# Nanobody designs against a Synechococcus KTSC domain-containing protein

The target is a KTSC domain-containing protein from unclassified Synechococcus.

Target sequence: MLMSFVTVSTASSCAESVLVDPDTGVAAVAFKEGMSYLYKNVSLQSIQTLLKQSHGSVDGWVNDNLRQPSVSCTLLCKGRSC

Starting nanobody, numbered sequentially: QVQLVESGGGLVQAGGSLRLSCAASGRTSSILLMGWFRQAPGKERDIVAAIVIFSGDTYYADSVKGRFTISRDNAKNTVYLQMNSLKPEDTAVYYCNALYLIGGRFRFGDSWGQGTQVTVSS

Computed backbone of the complex, before any changes:
Amino acid sequence: MLMSFVTVSTASSCAESVLVDPDTGVAAVAFKEGMSYLYKNVSLQSIQTLLKQSHGSVDGWVNDNLRQPSVSCTLLCKGRSC
Amino acid sequence: QVQLVESGGGLVQAGGSLRLSCAASGRTSSILLMGWFRQAPGKERDIVAAIVIFSGDTYYADSVKGRFTISRDNAKNTVYLQMNSLKPEDTAVYYCNALYLIGGRFRFGDSWGQGTQVTVSS
């Protein structure tokens, strides 16, 4: 697996920082309330869609694509700095 | 302001073992995940293994599953890669790197150290 994180720079009301890896189906989300998570088994197509949008909802993408039963989630950090 | 230092490489015969160390210093509380990567001549750098610092959850590339073990020494801010049953195709420079959370934003380390050479002879 090649780890090739790409920063998602589109504005979001819930997320301070989002990274995605379009090669492996991994996403990392740092939420503004302070929790950070790593998600695996994310749809490769959904990641490509996110990366190609010039104006869209990162919040909607997170809710629609990371809350899937097939997507596993691991806590990275409980605060803005661990 | 985190420094990562790799060590433990060397020359070993096929079937042998080595343990690599990645020692972290400075603002280590910013580290969310530490990973080992390797680069053979003429190839891209690939992930080998990773550990999530908070949970201890691990990841391994398929080519090393069952042979390599990533672990963390809680007291030393050091991550290890135990490499057993080494094969000539494991020959590479091994690097460590990390995913950081700084000011609520992710940063994947974009600077790489010198690495540590692992050479497996048949």
């Amino acid at each position: 697996m090649l780890m090739s994180f790409v920063t998602v720079s589109t504005a979001s009301s819930c997320a301070e920082s989002v990274l995605v890896d379009p090669d492996t189906g991994v996403a990392a989300v740092a939420f503004k309330e302070g929790m950070s998570y790593l998600y695996k088994n994310v749809s490769l197509q959904s990641i490509q869609t996110l990366l190609k949008q010039s104006h869209g909802s990162v919040d909607g993408w997170v809710n629609d694509n990371l809350r899937q039963p097939s997507v596993s989630c691991t806590l990275l950090c409980k605060g803005r700095s661990c | 302001q985190v420094q990562l230092v790799e060590s433990g490489g060397g020359l070993v015969q096929a079937g042998g073992s080595l343990r690599l160390s990645c020692a972290a210093s400075g603002r280590t509380s910013s580290i969310l995940l530490m990973g080992w990567f390797r680069q053979a001549p003429g190839k891209e750098r690939d992930i080998v293994a990773a550990i999530v610092i908070f949970s201890g959850d691990t990841y391994y590339a398929d080519s090393v599953k069952g042979r390599f073990t990533i672990s963390r020494d809680n007291a030393k801010n050091t991550v290890y890669l135990q490499m057993n049953s080494l094969k000539p195709e494991d020959t590479a420079v091994y690097y460590c790197n990390a995913l950081y959370l700084i000011g609520g934003r992710f940063r994947f380390g974009d600077s790489w150290g010198q690495g540590t050479q692992v050479t497996v002879s048949s």

All structures and binding effects here are computed predictions, not experimental measurements.

## Design 1: Phe54→Lys, Asp57→Glu

In the starting binder, the first parent, CDR2 Phe54 rests against target Leu75 and Lys78, and Asp57 hydrogen-bonds to target Thr74. For this variant, predicted affinity relative to the parent stays level. Lys54 contacts target Cys82 instead, while Glu57 keeps the hydrogen bond and adds a salt bridge to target Lys40. Gains and losses may cancel, and the parent stays.

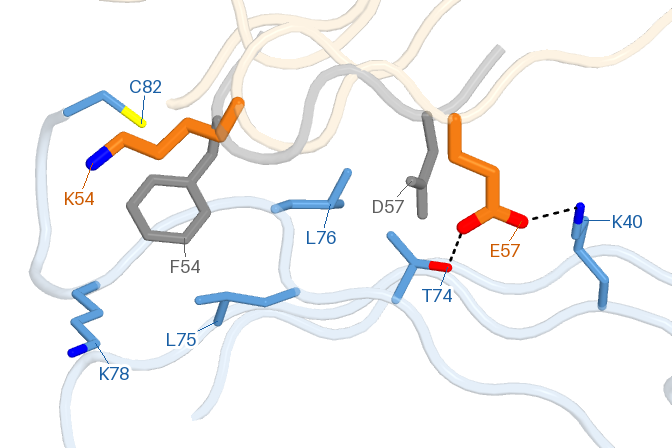
Phe54→Lys and Asp57→Glu near target Lys40, Thr74 and Leu75, with old side chains gray, new ones orange and target residues blue. Dashes in these pictures mark polar contacts in a single prediction; only those that persist from model to model count as bonds in the text.

## Design 2: Gly104→Glu, Phe106→Leu

In CDR3, Gly104 grazes target Glu16, Ser17, Ala30 and Arg80. Phe106 covers target Ser17, Leu19, Ala28, Val29, Ala30, Ser36 and Leu76, its backbone hydrogen-bonding to Ser17. Predicted binding is preserved in the mutant. Leu106 keeps that bond but loses Ser36 and Leu76. Glu104 forms a salt bridge with Arg80, perhaps offset by repulsion from Glu16. The parent stays.

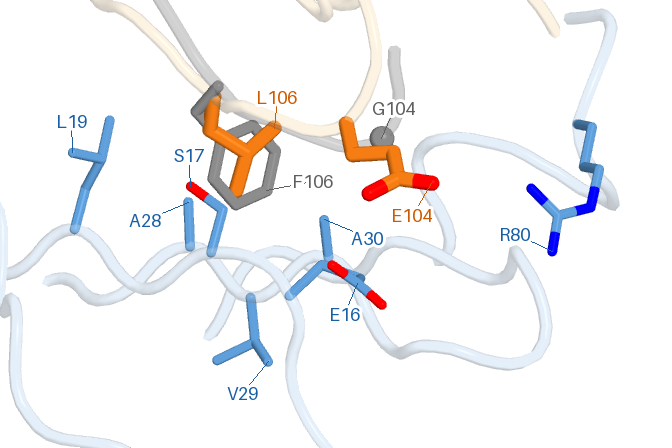
Gly104→Glu and Phe106→Leu near target Glu16, Leu19 and Arg80.

## Design 3: Gly104→Leu, Phe106→Leu

Leucine replaces both the lightly engaged Gly104 and Phe106 on the target's Leu19 patch. With these substitutions, the binder is expected to bind about equally well. Leu104 meets target Glu16 and Lys32, charged partners that probably offer a hydrophobic group little. Leu106 again keeps most of the patch. Neither is adopted.

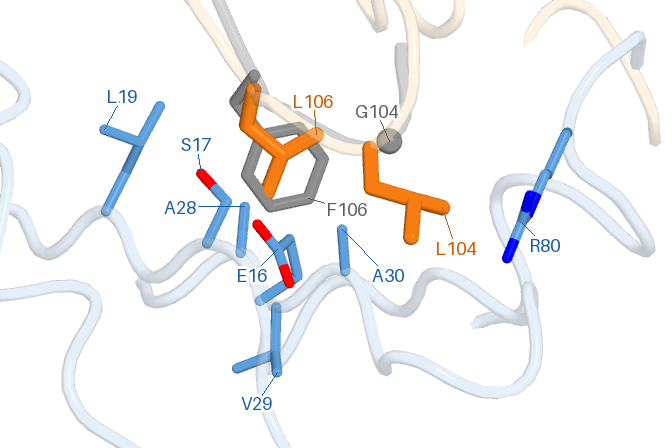
Gly104→Leu and Phe106→Leu near target Glu16, Ser17 and Leu19.

## Design 4: Leu101→Pro, Gly104→Ala, Arg105→Ser

In CDR3, Leu101 contacts target Cys77 and Arg80, Gly104 touches little, and Arg105 lies along target Ser17, hydrogen-bonding to the Glu16 backbone. The predicted call is sharply reduced binding. No reliable pose emerges. Proline may distort the loop and serine may be too short, but the causes cannot be separated. The parent stays.

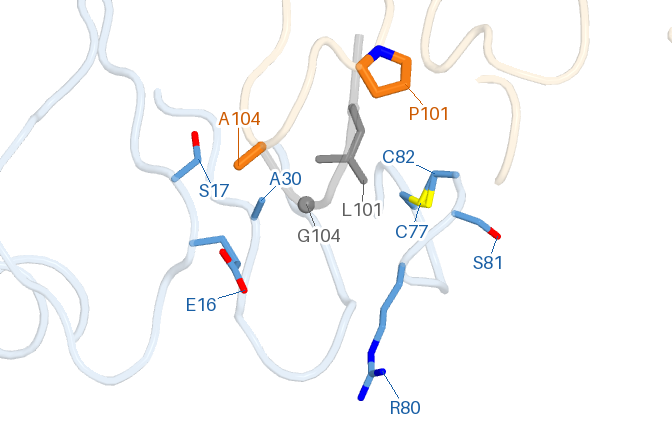
Leu101→Pro and Gly104→Ala near target Glu16, Cys77 and Arg80.

## Design 5: Arg105→Trp, Phe108→Val

Arg105 engages target Glu16 and Ser17, while Phe108, also in CDR3, leans on target Met3 and Phe5. My read of the prediction is probably no real difference in affinity. Trp105 retains both neighbors and hydrogen-bonds to Glu16, suggesting that positive charge is dispensable here. The smaller Val108 keeps only Phe5. The parent stays.

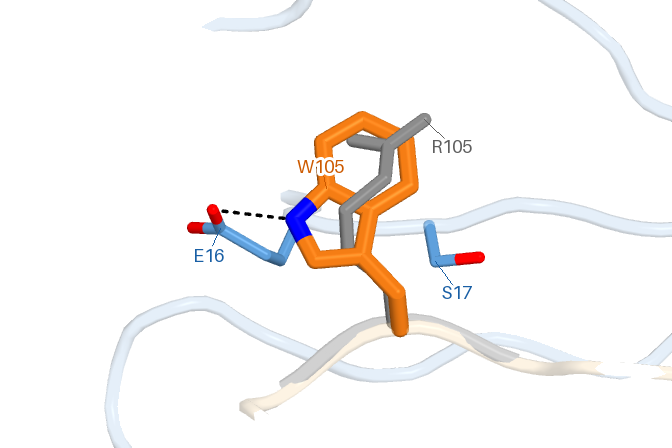
Arg105→Trp beside target Glu16 and Ser17.

## Design 6: Tyr59→Phe, Leu99→Ile, Gly104→Pro

CDR2 Tyr59 touches target Met1, CDR3 Leu99 brushes target Leu19 and Leu76, and Gly104 sits loosely near target Glu16. For predicted binding, the combination is strongly detrimental. The model cannot place it confidently. Since position 104 has accepted larger residues, proline's backbone restriction is a plausible culprit, though the other substitutions could contribute. None is kept.

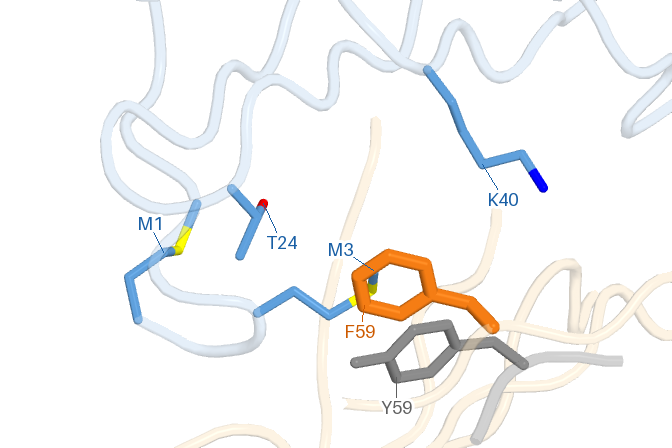
Tyr59→Phe near target Met1, Met3 and Lys40.

## Design 7: Leu99→Tyr, Arg105→Lys

Leu99 only skims target Leu19 and Leu76, whereas Arg105 bonds to the target's Glu16 backbone. Predicted affinity falls relative to the parent. Tyr99 reaches target Met3, Phe5 and Leu19, but Lys105 keeps only its Ser17 contact. The lost hydrogen bond may outweigh the added packing, and the parent stays.

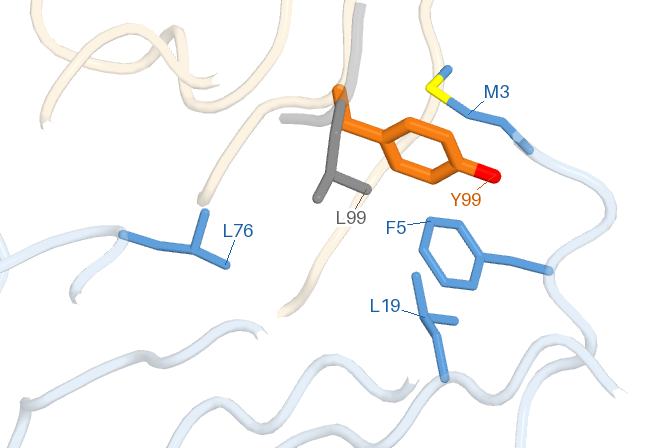
Leu99→Tyr among target Met3, Phe5 and Leu19.

## Design 8: Ser55→Asn, Leu99→Ala

Both residues make only glancing contact, CDR2 Ser55 with target Thr74 and Leu75, and Leu99 with target Leu19 and Leu76. Modelled binding is greatly diminished in the mutant. No dependable pose results, and such light contacts do not explain the loss. Leu99 might support CDR3 in a way alanine cannot. The pair is dropped.

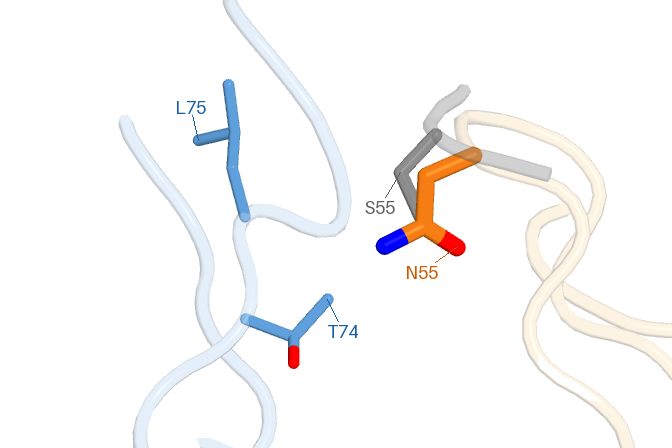
Ser55→Asn beside target Thr74 and Leu75.

## Design 9: Ser29→Arg, Phe106→Asn

CDR1 Ser29 grazes target Cys82, and Phe106 spans the target's Leu19 patch. With these substitutions, the binder is predicted to bind worse. The pose shifts: Asn106 touches only target Glu16, and Phe108 moves onto target Ser17, Leu19 and Ala28. Arg29 stays peripheral. A polar amide probably suits this largely hydrophobic patch poorly. The parent stays.

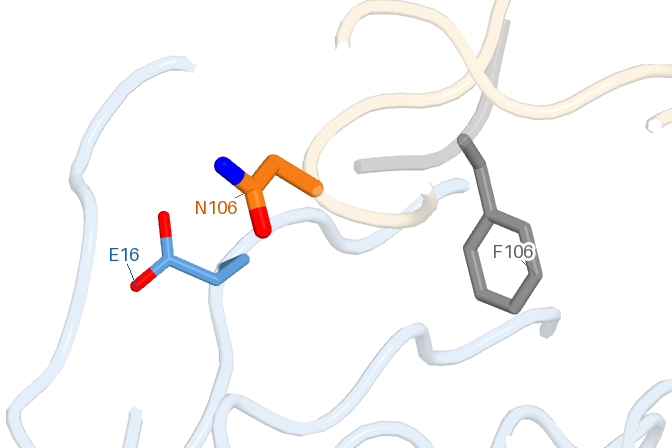
Phe106→Asn near target Glu16, with the old binder laid onto the new pose.

## Design 10: Phe54→Met, Ser55→Thr

Phe54 contacts target Leu75 and Lys78, and Ser55 sits at the edge of target Thr74 and Leu75. The predicted call is enhanced binding. Met54 lies along target Leu75, Leu76 and Cys77, while Thr55 hydrogen-bonds to Thr74 and presses against Leu75. Flexible methionine and threonine's added methyl may together fit this strand more closely. This design becomes the parent.

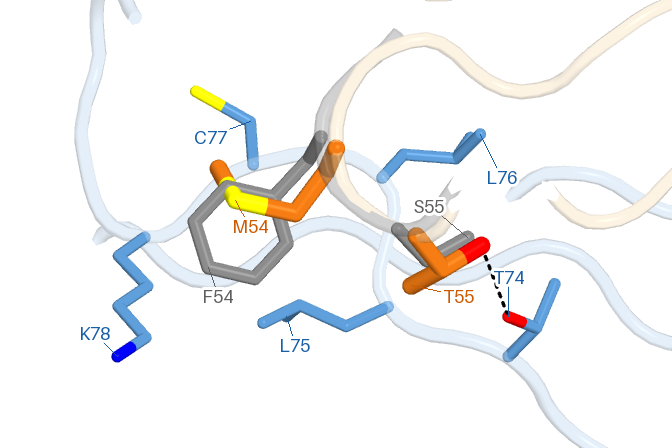
Phe54→Met and Ser55→Thr along target Thr74 to Lys78.

## Design 11: Leu32→Ile, Phe106→Leu

CDR1 Leu32 touches target Leu76, Cys77 and Cys82, and Phe106 occupies the Leu19 patch. I read the prediction as probably no real change in affinity. Ile32 loses Cys77, and Leu106 loses target Ser36 and Leu76. Binder Tyr59 takes over the hydrogen bond to target Thr74 from Asp57. Enough hydrophobic contact apparently survives, but the parent stays.

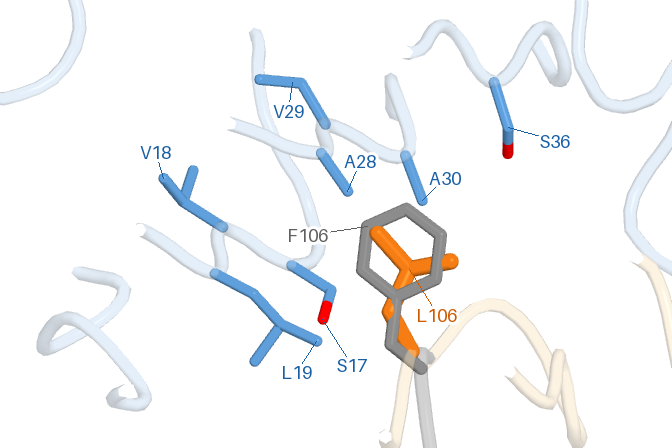
Phe106→Leu over target Ser17, Leu19 and Ala28.

## Design 12: Met34→Val, Tyr59→Glu, Leu99→Tyr

In this parent, CDR1 Met34 and CDR2 Tyr59 have no consistent target contact, and Leu99 brushes target Leu19 and Leu76. For predicted binding, the combination is beneficial. Glu59 forms a salt bridge with target Lys40 and touches Leu2. Tyr99 reaches target Met3, Phe5 and Leu19, and Val34 grazes Met3. The charge pair is a plausible contributor, especially as Tyr99 also appears in the unfavorable design 7. All three enter the new parent.

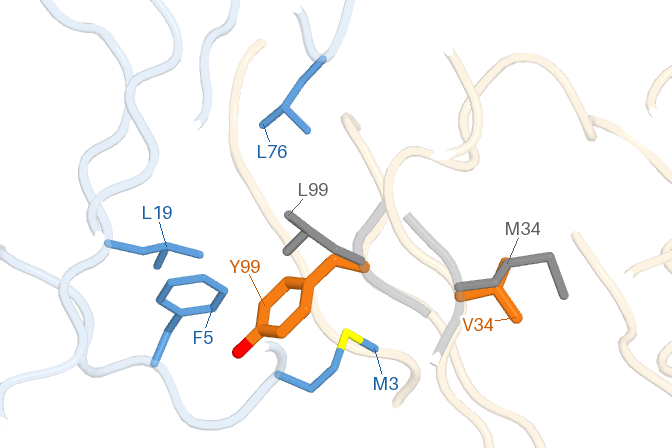
Leu99→Tyr and Met34→Val near target Met3, Phe5 and Leu19.

## Design 13: Leu32→Phe, Asp57→His

Leu32 now rests on target Cys77, and Asp57 hydrogen-bonds to target Thr74. This variant's predicted affinity falls far below the parent's. Phe32 contacts target Leu76 and Cys82, while binder Leu33 loses Leu76 and His57 hardly reaches target Lys40 or Thr74. Other designs tolerate losing the Asp57 bond, so crowding by the ring or lost negative charge near Lys40 may matter too. The parent stays.

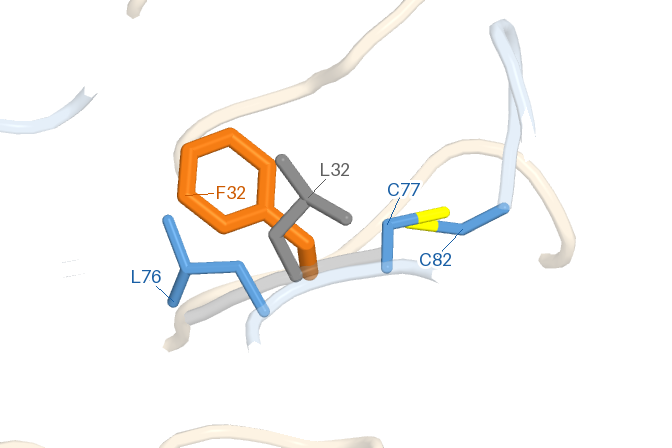
Leu32→Phe beside target Leu76, Cys77 and Cys82.

## Design 14: Leu33→Ile, Tyr99→Leu

CDR1 Leu33 contacts target Met3 and Leu76, and Tyr99 contacts target Met3, Phe5 and Leu19. The mutant shows enhanced binding in the model. Ile33 nestles among target Leu2, Leu38 and Leu76, and the restored Leu99 keeps Leu19. Binder Leu32 regains Leu76, and framework Phe37 meets Leu2. The hydrophobic surfaces seem to mesh better, though neither substitution is isolated. This becomes the parent.

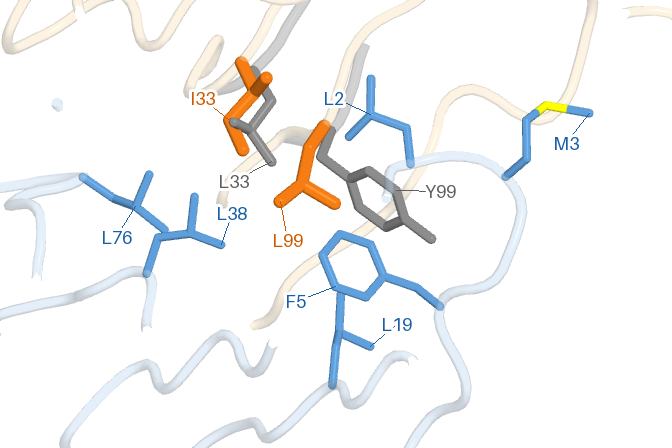
Leu33→Ile and Tyr99→Leu among target Leu2, Leu19, Leu38 and Leu76.

## Design 15: Val52→Tyr, Asp57→Gln

CDR2 Val52 sits against target Thr74 and Leu76, and Asp57 hydrogen-bonds to Thr74. If both are replaced, the binder is expected to bind worse. Tyr52 adds contact with target Leu38 and a hydrogen bond to Lys40, but binder Ile33 loses Leu38, Thr55 leaves the strand, and Gln57 scarcely meets Thr74. The ring may displace useful neighbors, and the acid's loss may compound this. The parent stays.

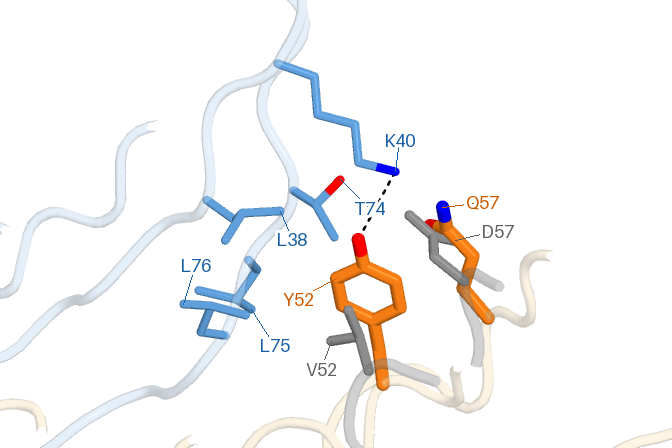
Val52→Tyr and Asp57→Gln near target Leu38, Lys40 and Thr74.

## Design 16: Phe106→Ser, Phe108→Trp

Phe106 covers the target's Leu19 patch, and Phe108 now touches target Leu2. The predicted call is much weaker binding. No trustworthy pose is found. As with asparagine, a small polar residue at 106 probably leaves the patch uncovered, although the bulk of Trp108 may also interfere. Neither is kept.

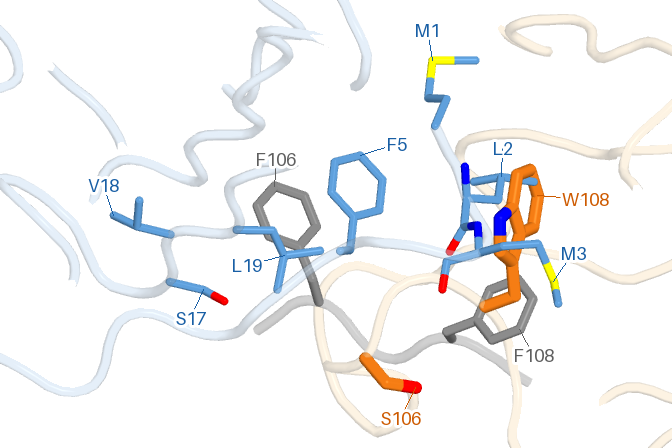
Phe106→Ser and Phe108→Trp near target Leu2 and Leu19, with the variant laid onto the earlier design's pose.

## Design 17: Ser29→Arg, Thr55→Met

Ser29 brushes target Cys82, and Thr55 contacts target Thr74 and Leu75. My read of the model is a probable gain in affinity. Arg29 still only grazes Cys82, Met55 keeps Leu75 alone, and binder Phe108 picks up target Met3. Methionine may suit Leu75, but the contacts do not clearly explain the gain. Both substitutions enter the new parent.

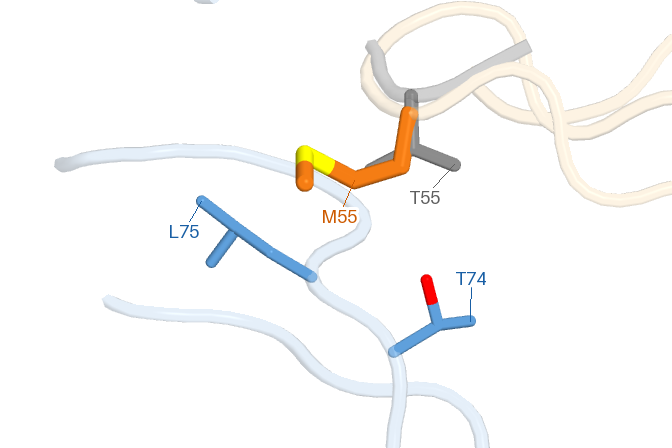
Thr55→Met beside target Thr74 and Leu75.

## Design 18: Glu59→Val, Phe106→Leu

Glu59 touches target Met1 and pairs with Lys40, while Phe106 fills the Leu19 patch. For predicted binding, this pair is strongly detrimental. Val59 loses the salt bridge and just brushes target Leu2, which binder Ile33 and Phe37 release. Leu106 keeps its backbone bond but covers less. Earlier parents tolerate Leu106, so suspicion falls mainly on losing Glu59. The parent stays.

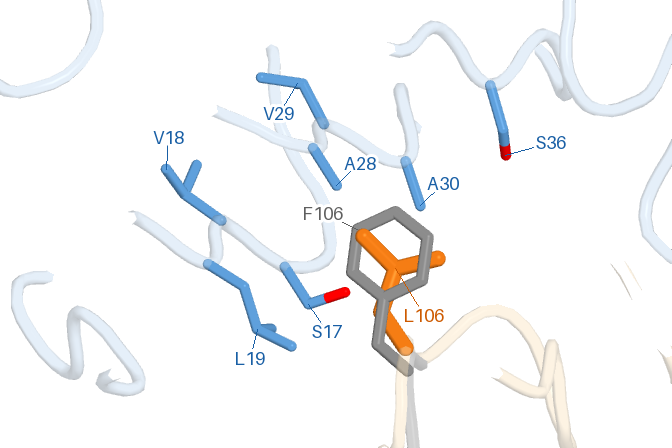
Phe106→Leu over target Ser17, Leu19 and Ala30.

## Design 19: Phe106→Leu, Phe108→Asp

Phe106 lies over target Leu19 and its neighbors, and Phe108 contacts target Leu2 and Met3. For this variant, predicted affinity drops relative to the parent. Leu106 again covers less, Asp108 touches only target Phe5, and binder Ile33 and Phe37 lose Leu2. A carboxylate is probably costly against this hydrophobic N-terminus, though Leu106 may share responsibility. The parent stays.

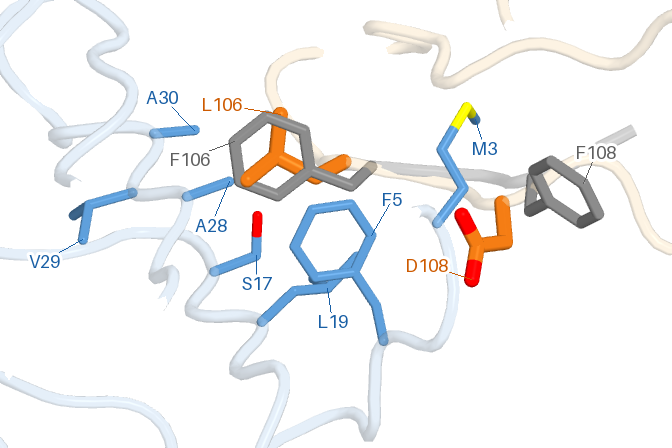
Phe106→Leu and Phe108→Asp near target Met3, Phe5 and Leu19.

## What this target wants

Design 17 is the best overall, predicted to bind far better than the start, with a confidently modelled interface. It carries Ser29→Arg, Leu33→Ile, Met34→Val, Phe54→Met, Ser55→Met and Tyr59→Glu.

Final sequence: QVQLVESGGGLVQAGGSLRLSCAASGRTRSILIVGWFRQAPGKERDIVAAIVIMMGDTEYADSVKGRFTISRDNAKNTVYLQMNSLKPEDTAVYYCNALYLIGGRFRFGDSWGQGTQVTVSS

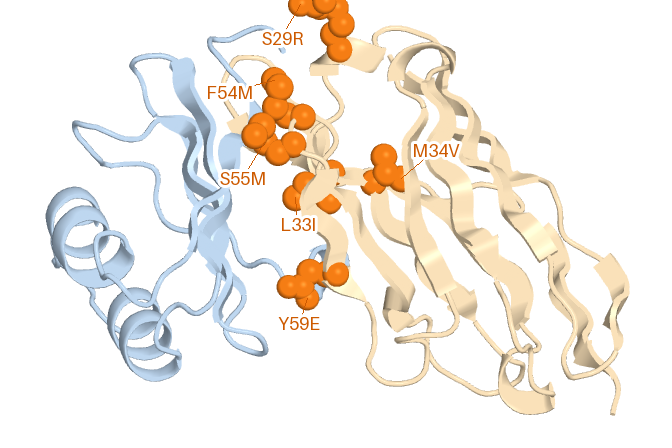
The final complex, with the target pale blue, the binder pale orange and side chains that differ from the start as orange spheres.

The predictions favor broad hydrophobic coverage with a few well-placed polar contacts. Binder position 106 needs a sizeable hydrophobic side chain over target Leu19, Ala28, Val29 and Ala30, with its backbone bonded to Ser17. Phenylalanine covers the most, and leucine is sometimes tolerated. Beside it, Arg105 bonds to target Glu16, a role tryptophan can apparently fill, and Leu99 suffices against target Leu19.

Aliphatic Leu32, Ile33 and Val52 gather around target Leu76, while methionines at 54 and 55 meet target Leu75. Ile33 also joins Phe37, Ile47 and Phe108 around the target's N-terminal Leu2. Acids are favored at binder positions 57 and 59, with Asp57 bonded to target Thr74 and Glu59 paired with target Lys40.

The predictions argue against small polar residues at 106, an acid at 108, proline at 101 or 104, alanine at 99, aromatic rings at 32 or 52, and removing either CDR2 acid. Each comes from a design with several substitutions, so these individual attributions remain inferences.